User: On a loop of bacterial adenosylmethionine decarboxylase, one aspartate draws hydrogen bonds from both chains of a designed antibody Fv. What surrounds it?

The target: MSRLHLLYDVWMEDRELLKWVAPWPALLRHAAQQSGATVLAEQFHQFEPHGVTGVLLLSESHISVHTWPEEGLAVLDLFTCGSADMARVVGWLREQLCPYQESLTTVERGRTT

The starting design: VH: QVQLLESGGGLVQPGGSLRLSCAASGFTDEPKTMSWVRQAPGKGLEWVSGIYVVIGYAYYADSVKGRFTISRDNSKNTLYLQMNSLRAEDTAVYYCARPNGRLRFPFVGGYWGQGTLVTVSS VL: QSVLTQPPSASGTPGQRVTISCSGSSSFIGRAPISWYQQLPGTAPKLLIYKDNNRPSGVPDRFSGSKSGTSASLAISGLQSEDEADYYCSAFDRDDSTTVFGGGTKLTVL

This is the structural model for those sequences.
């Protein structure tokens, strides 16, 4: 069983989305729907004066986000025991966030040497 | 044939209200953002409002903030602009606009409607 | 409030090359993708250039865009009578989360 951690970084022109919690719960719930996973819980925190950190717990995975509005940066991590569902999540996020620069790194977890 | 079609313009007194509609047809993709842009007679283009259509997160020019509300009914592919407390300076042709699917930044007008005229006069 | 400044008018004769400038602060125009729009008399705007120098499908290659420092330019080569129109530059202001248009340039083809 593969345990994959996708590290997805996006740089965005619209920094307002990065400043405030308000858009993120709906954005991540819609993203999770692309994988077919059930949302179990969510928790988001508003930094002062700006910035967001949050997590969406899913039935067999999670999605987290942390933002740096001053850099136009959001970093997301997506953990899964199945790879196909998170690729759809990343693709959907790319289309919605309209990044001008992005980076995706996949790391296998719990691999024995 | 892709089309954006604005409607709901007309003559209204200062302090009045109007609701503009923009119906989209013929598109095979969903836009990420949509905008309203206006043009006063003999003047240039002025961006009024924009919205991220899936999450409903909206932005407004300072000149209309608090008076205008943008929204979209995704089931009808229709964008709205509710305009309240109208002033003479709101007199303009109002266009709706959306990006084409290859644009990777917000609120660019790849496709435009024909516009609808709003006249605010006593 | 960020501002994009254009000359109010420009002119040329058929076959010539004309340029229309769009200037702003380096913190705005230097960082934001610039779009250009053509508005023929009595019609809606049409996108000519996006992301500084890209043409959408259907725009002739005699239209080109460039950007350097605090200025962007729209160039029209092989000028034709149907190019007589108003031209607007535009960019998204990432600090205010608003789209800004230049004041427009009326191009006359002599």
């Amino acid at each position: 069983m593969s345990r994959l951690h996708l590290l997805y970084d996006v740089w965005m022109e619209d920094r307002e989305l990065l400043k405030w919690v308000a858009p993120w719960p709906a954005l991540l719930r819609h993203a999770a729907q692309q994988s077919g996973a059930t949302v179990l819980a969510e928790q988001f925190h508003q930094f002062e004066p700006h910035g967001v950190t949050g997590v969406l717990l899913l039935s067999e995975s999670h999605i987290s986000v942390h933002t740096w509005p001053e850099e136009g940066l959001a970093v997301l991590d997506l953990f899964t025991c199945g790879s196909a569902d998170m690729a759809r999540v990343v693709g959907w996020l790319r289309e919605q966030l309209c990044p001008y620069q992005e980076s995706l790194t996949t790391v296998e977890r719990g691999r024995t040497t | 044939q892709v089309q954006l079609l604005e409607s709901g313009g007309g003559l209204v007194q200062p302090g009045g209200s109007l609701r503009l509609s923009c119906a989209a047809s013929g598109f095979t993709d969903e836009p990420k953002t949509m905008s309203w842009v206006r043009q006063a007679p003999g003047k240039g283009l002025e961006w009024v409002s924009g919205i991220y259509v899936v999450i409903g997160y909206a932005y407004y020019a300072d000149s209309v903030k608090g008076r205008f509300t943008i929204s979209r009914d995704n089931s009808k592919n229709t964008l709205y602009l509710q305009m309240n407390s109208l002033r003479a300076e709101d007199t303009a042709v109002y266009y709706c606009a959306r990006p084409n699917g290859r644009l990777r930044f917000p609120f660019v007008g790849g496709y435009w409607g024909q516009g609808t005229l709003v006249t605010v006069s006593s | 409030q960020s501002v994009l400044t254009q000359p109010p008018s420009a002119s040329g004769t058929p076959g010539q090359r004309v340029t229309i400038s769009c200037s702003g602060s380096s913190s705005f125009i230097g960082r934001a993708p610039i779009s250009w729009y053509q508005q023929l008399p009595g019609t809606a705007p049409k996108l000519l250039i996006y992301k500084d120098n890209n043409r959408p499908s259907g725009v002739p290659d005699r239209f080109s865009g460039s950007k350097s420092g605090t200025s962007a330019s729209l160039a029209i080569s092989g000028l034709q009578s149907e190019d007589e129109a108003d031209y607007y530059c535009s960019a998204f202001d990432r600090d205010d989360s608003t789209t800004v248009f230049g004041g427009g340039t009326k191009l006359t083809v002599l």

Reply: That is target Asp14, held by heavy-chain Tyr52 and Tyr59 and light-chain Ser97, numbering sequentially along each chain. Nearby, heavy-chain Val54, Ile55 and Tyr57 rest against the target's helices, while heavy-chain Lys32 and Arg104 form salt bridges with target Glu95. All structures and binding outcomes here are computed, not measured.

User: The first trial is heavy-chain Tyr52Asn. Is it a worse binder than the starting design?

Reply: Yes, it is predicted to bind far worse. Tyrosine bonds to target Asp14 and lies against Leu17, and asparagine is probably too short to do both. No reliable pose emerges, so the start remains the incumbent, the best design so far.

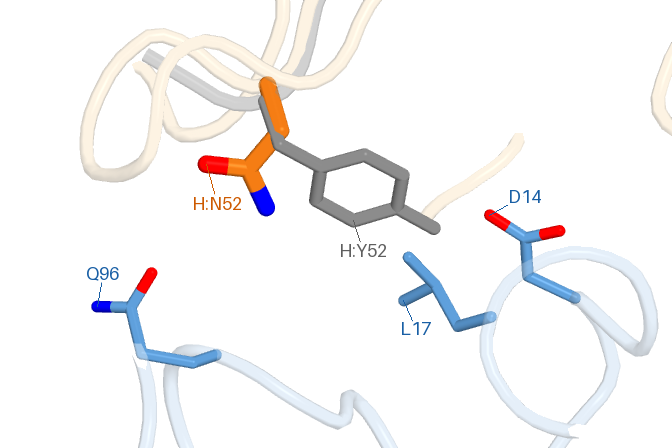
Heavy-chain Tyr52Asn near target Asp14, Leu17 and Gln96, with the old side chain gray, the new one orange and target residues blue. The close-ups each come from a single predicted structure, whose polar contacts are dashed; the text follows the consensus of the predictions, so the two can differ.

User: Is the variant with heavy-chain Tyr57Arg and Phe105Gly a stronger binder?

Reply: No, it is predicted to be weaker. Arg57 gains a salt bridge with target Glu16 but gives up the ring's contact with Leu17 and Pro23. Position 105 only grazes the target before and after, and both bridges to target Glu95 disappear. Lost nonpolar contact may outweigh the new charge pair, though neither change is tested alone.

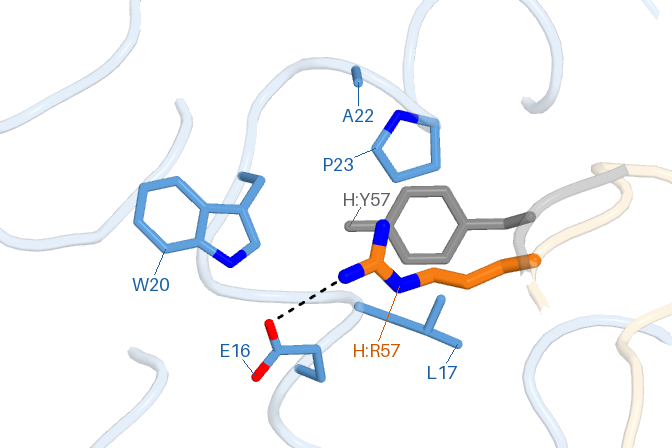
Heavy-chain Tyr57Arg with target Glu16, Leu17 and Pro23.

User: Is heavy-chain Tyr52Ser predicted to be the better binder?

Reply: No, it is predicted far worse, with no trustworthy pose. Serine keeps a hydroxyl, but without the ring it presumably cannot reach target Asp14 or cover Leu17.

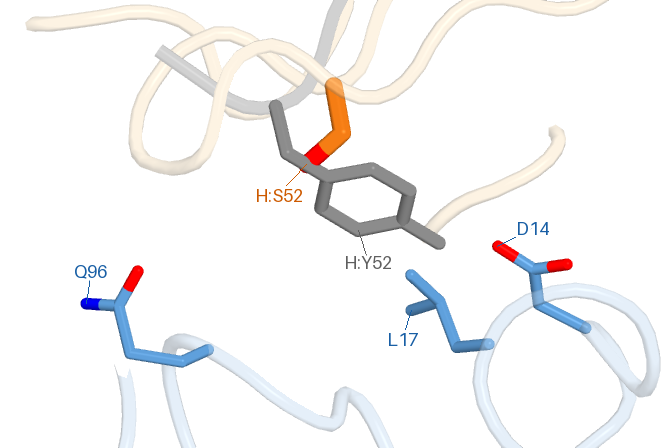
Heavy-chain Tyr52Ser with target Asp14, Leu17 and Gln96.

User: Do heavy-chain Phe105Ser and Pro106Trp together make it bind more strongly?

Reply: No, it appears to bind much more weakly, and the model cannot place it confidently. The original CDR-H3 residues only brush target Cys98 and Asp14, respectively, so lost contacts explain little. The pair might distort the loop or crowd the interface.

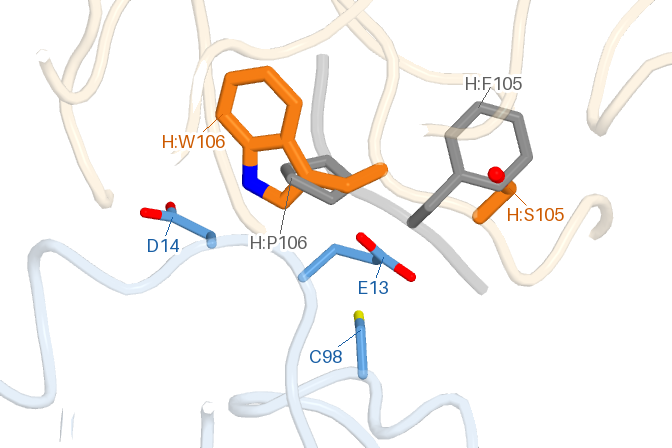
Heavy-chain Phe105Ser and Pro106Trp with target Glu13, Asp14 and Cys98.

User: Which way does heavy-chain Pro106Leu shift affinity?

Reply: Upward; predicted affinity rises. Where proline just skims target Asp14, leucine settles against Glu13. Its longer side chain plausibly covers the nonpolar stem of that glutamate, and replacing proline may also relax the loop. This variant becomes the incumbent.

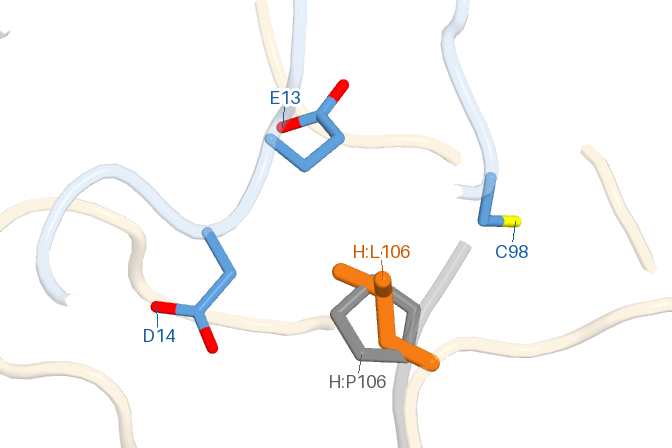
Heavy-chain Pro106Leu with target Glu13, Asp14 and Cys98.

User: Does light-chain Phe92Asn weaken the interaction?

Reply: Yes, the predicted interaction is much weaker. The CDR-L3 phenylalanine leans on target Glu13 and Asp14, whereas asparagine makes no lasting contact. The pose shifts, adding contacts with target Glu16, but heavy-chain Val54 leaves target His30 and Trp92, and heavy-chain Tyr59 loses its bond to Asp14. Nonpolar bulk here seems to help seat the whole antibody.

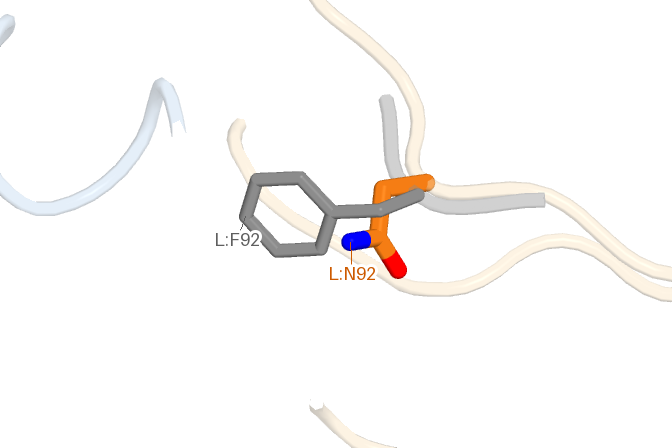
Light-chain Phe92Asn, with the old binder laid onto the new pose and no target residue close enough to draw.

User: Is heavy-chain Tyr52Lys a worse binder than the incumbent?

Reply: Yes, it is predicted to bind worse, though not drastically. Lysine forms a salt bridge with target Asp14, and new polar contacts appear elsewhere with target Arg15 and Glu16. However, the tyrosine's packing against Asp14 and Leu17 is gone, and charge alone apparently does not compensate.

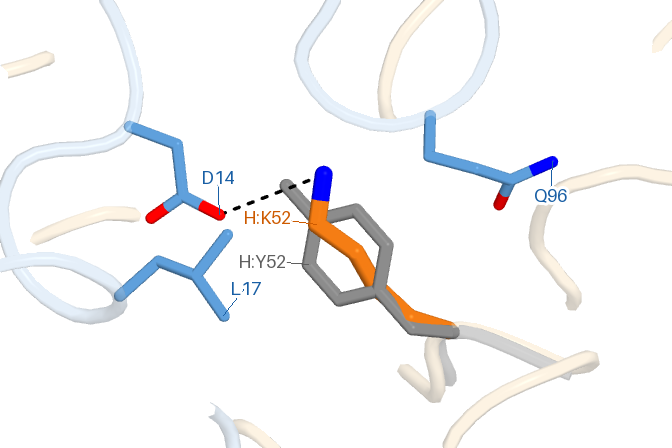
Heavy-chain Tyr52Lys with target Asp14, Leu17 and Gln96.

User: Is heavy-chain Lys32Arg a stronger binder?

Reply: Yes, it is predicted to be stronger. In the incumbent's model, this CDR-H1 lysine only rests against target Gln96 and Cys98. Arginine keeps those contacts and engages target Glu95 through both a salt bridge and a backbone hydrogen bond. Its branched tip offers several donors, which likely suits this helix end. It joins Leu106 in the new incumbent.

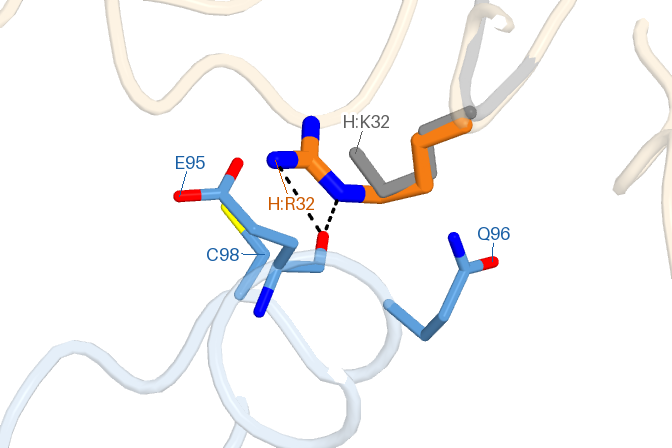
Heavy-chain Lys32Arg with target Glu95, Gln96 and Cys98.

User: Is heavy-chain Ile55Val predicted to be the better binder?

Reply: No, it is predicted far worse. Valine still touches target Ala26 and Leu27 but no longer reaches Pro23, and light-chain Phe92 loses contact with target Glu13. This hydrophobic patch may need a snug fit, although the contacts only partly explain so large a drop.

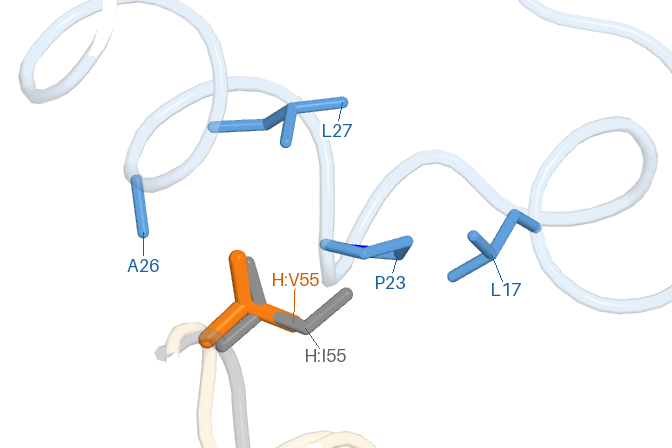
Heavy-chain Ile55Val with target Leu17, Pro23, Ala26 and Leu27.

User: Is light-chain Asn54Glu predicted to bind more strongly?

Reply: No, it appears comparable. Neither residue at this CDR-L2 position makes a consistent target contact, so the added charge probably faces solvent. The incumbent stays.

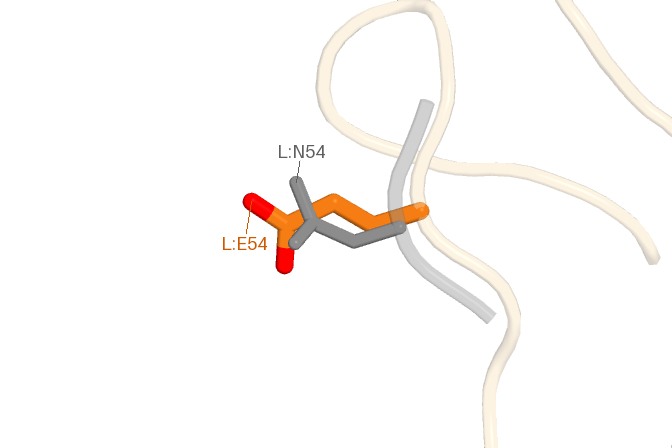
Light-chain Asn54Glu, with no target residue near enough to draw.

User: In which direction do heavy-chain Tyr52Arg and light-chain Phe92Leu move affinity?

Reply: Upward; affinity likely rises. Arg52 forms a salt bridge with target Asp14, keeps the contact with Leu17 and bonds to the Gln96 backbone. Leu92 still touches target Glu13, though no longer Asp14. Elsewhere, heavy-chain Arg104 pairs with target Glu13, light-chain Arg94 makes a backbone bond with target Arg15, and light-chain Ser97 nestles against Asp14.

Arginine may supply both the charge of lysine and some of the coverage of tyrosine, but the credit cannot be divided between the changes. Both enter the incumbent.

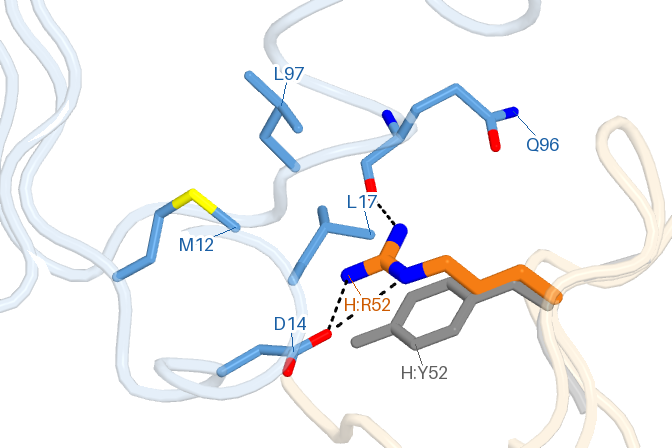
Heavy-chain Tyr52Arg with target Asp14, Leu17 and Gln96.

User: Does heavy-chain Tyr59Trp weaken the interaction?

Reply: Yes, the model weakens it greatly. Tyrosine bonds to target Asp14 and lies against it and Glu16, while tryptophan holds no stable contact. Light-chain Ser97 loses part of its grip, and heavy-chain Arg104 loses its bridge to target Glu13. The larger ring, lacking a hydroxyl, probably fits this polar cluster poorly.

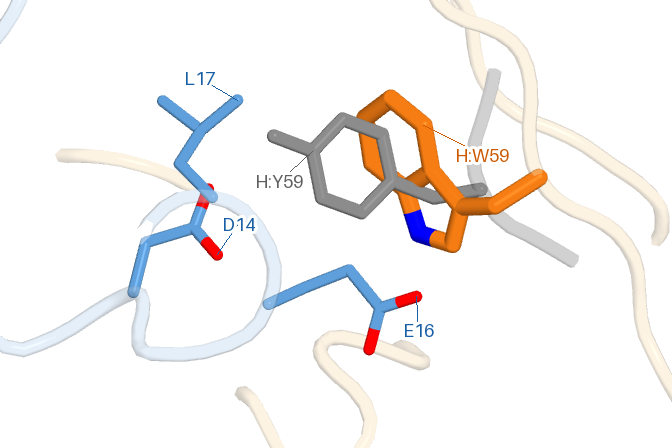
Heavy-chain Tyr59Trp with target Asp14, Glu16 and Leu17.

User: Is the design a worse binder after heavy-chain Arg32Lys and Gly101Ser?

Reply: No, it is predicted to bind about the same. Lysine keeps the salt bridge with target Glu95 but not the backbone bond or the Cys98 contact, and heavy-chain Arg104 parts from target Glu13. Position 101 has no regular contact either way. Arginine's earlier advantage may depend on context, since lysine now pairs with Glu95, or serine may offset a loss. The incumbent keeps Arg32 and Gly101.

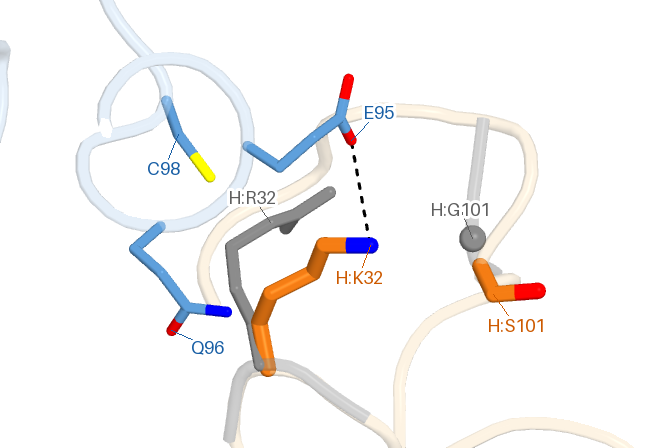
Heavy-chain Arg32Lys and Gly101Ser with target Glu95, Gln96 and Cys98.

User: Is the variant with heavy-chain Arg32Trp and Tyr57Asn a stronger binder?

Reply: No, it is predicted to be far weaker and has no dependable pose. The pair removes both the charge facing target Glu95 and the ring covering target Leu17 and Pro23. Either loss could be responsible.

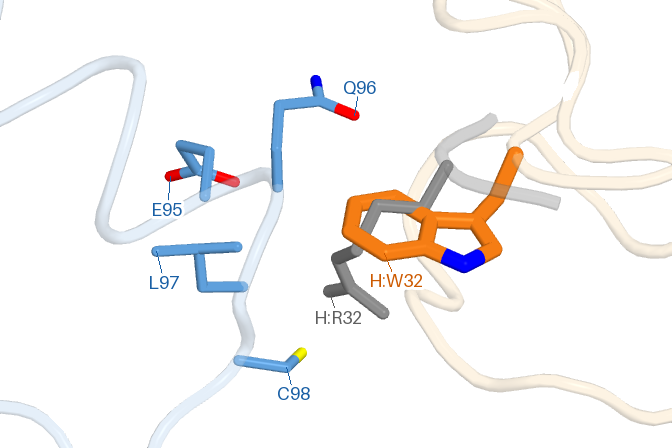
Heavy-chain Arg32Trp with target Glu95, Gln96, Leu97 and Cys98.

User: Is light-chain Ser97Ile predicted to be the better binder?

Reply: No, it is predicted far worse. Serine bonds to target Asp14 and to the backbone of Arg15 and Glu16, while isoleucine merely touches Asp14. Neighboring light-chain Arg94 and Asp95 lose their polar links to target Arg15, and Asp95 also loses its bond to target Lys19. A bulky side chain without a hydroxyl likely pries CDR-L3 away.

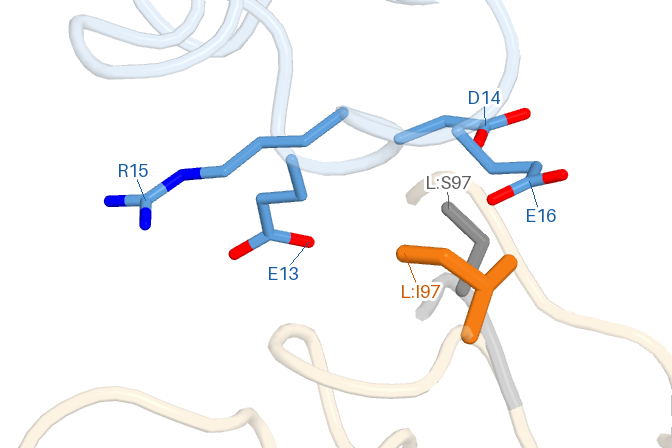
Light-chain Ser97Ile with target Glu13, Asp14, Arg15 and Glu16.

User: Which design is best overall?

Reply: The one carrying heavy-chain Lys32Arg, Tyr52Arg and Pro106Leu with light-chain Phe92Leu. It is predicted to bind far better than the start, with a confidently modelled interface.

Its sequence: VH: QVQLLESGGGLVQPGGSLRLSCAASGFTDEPRTMSWVRQAPGKGLEWVSGIRVVIGYAYYADSVKGRFTISRDNSKNTLYLQMNSLRAEDTAVYYCARPNGRLRFLFVGGYWGQGTLVTVSS VL: QSVLTQPPSASGTPGQRVTISCSGSSSFIGRAPISWYQQLPGTAPKLLIYKDNNRPSGVPDRFSGSKSGTSASLAISGLQSEDEADYYCSALDRDDSTTVFGGGTKLTVL

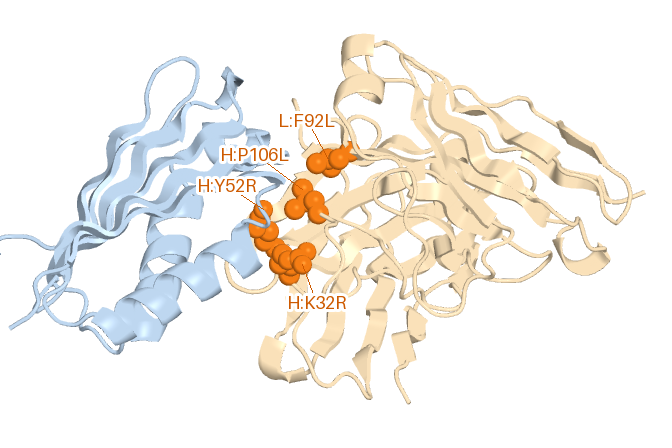
The whole final complex, with the target pale blue, the binder pale orange and side chains that differ from the start as orange spheres.

User: What does this target want from a binder?

Reply: The predictions favor surrounding target Asp14 with well-placed donors: tyrosine at heavy-chain 59, a small serine at light-chain 97, and at heavy-chain 52 a side chain that also reaches target Leu17, either tyrosine or the arginine paired with light-chain Leu92. Target Glu95 suits a positive residue at heavy-chain 32, with arginine ahead in the direct comparison.

They also favor nonpolar cover: heavy-chain Val54, Ile55 and Tyr57 on the target's helices, and leucine or phenylalanine at light-chain 92 beside target Glu13. Leucine is preferred to proline at heavy-chain 106, although it is not among the final model's main contacts.

They disfavor short polar residues at heavy-chain 52 or light-chain 92, trimming heavy-chain Ile55, replacing the hydroxyl-bearing residues around target Asp14 with bulky nonpolar ones, and buying a salt bridge at the cost of contact with target Leu17.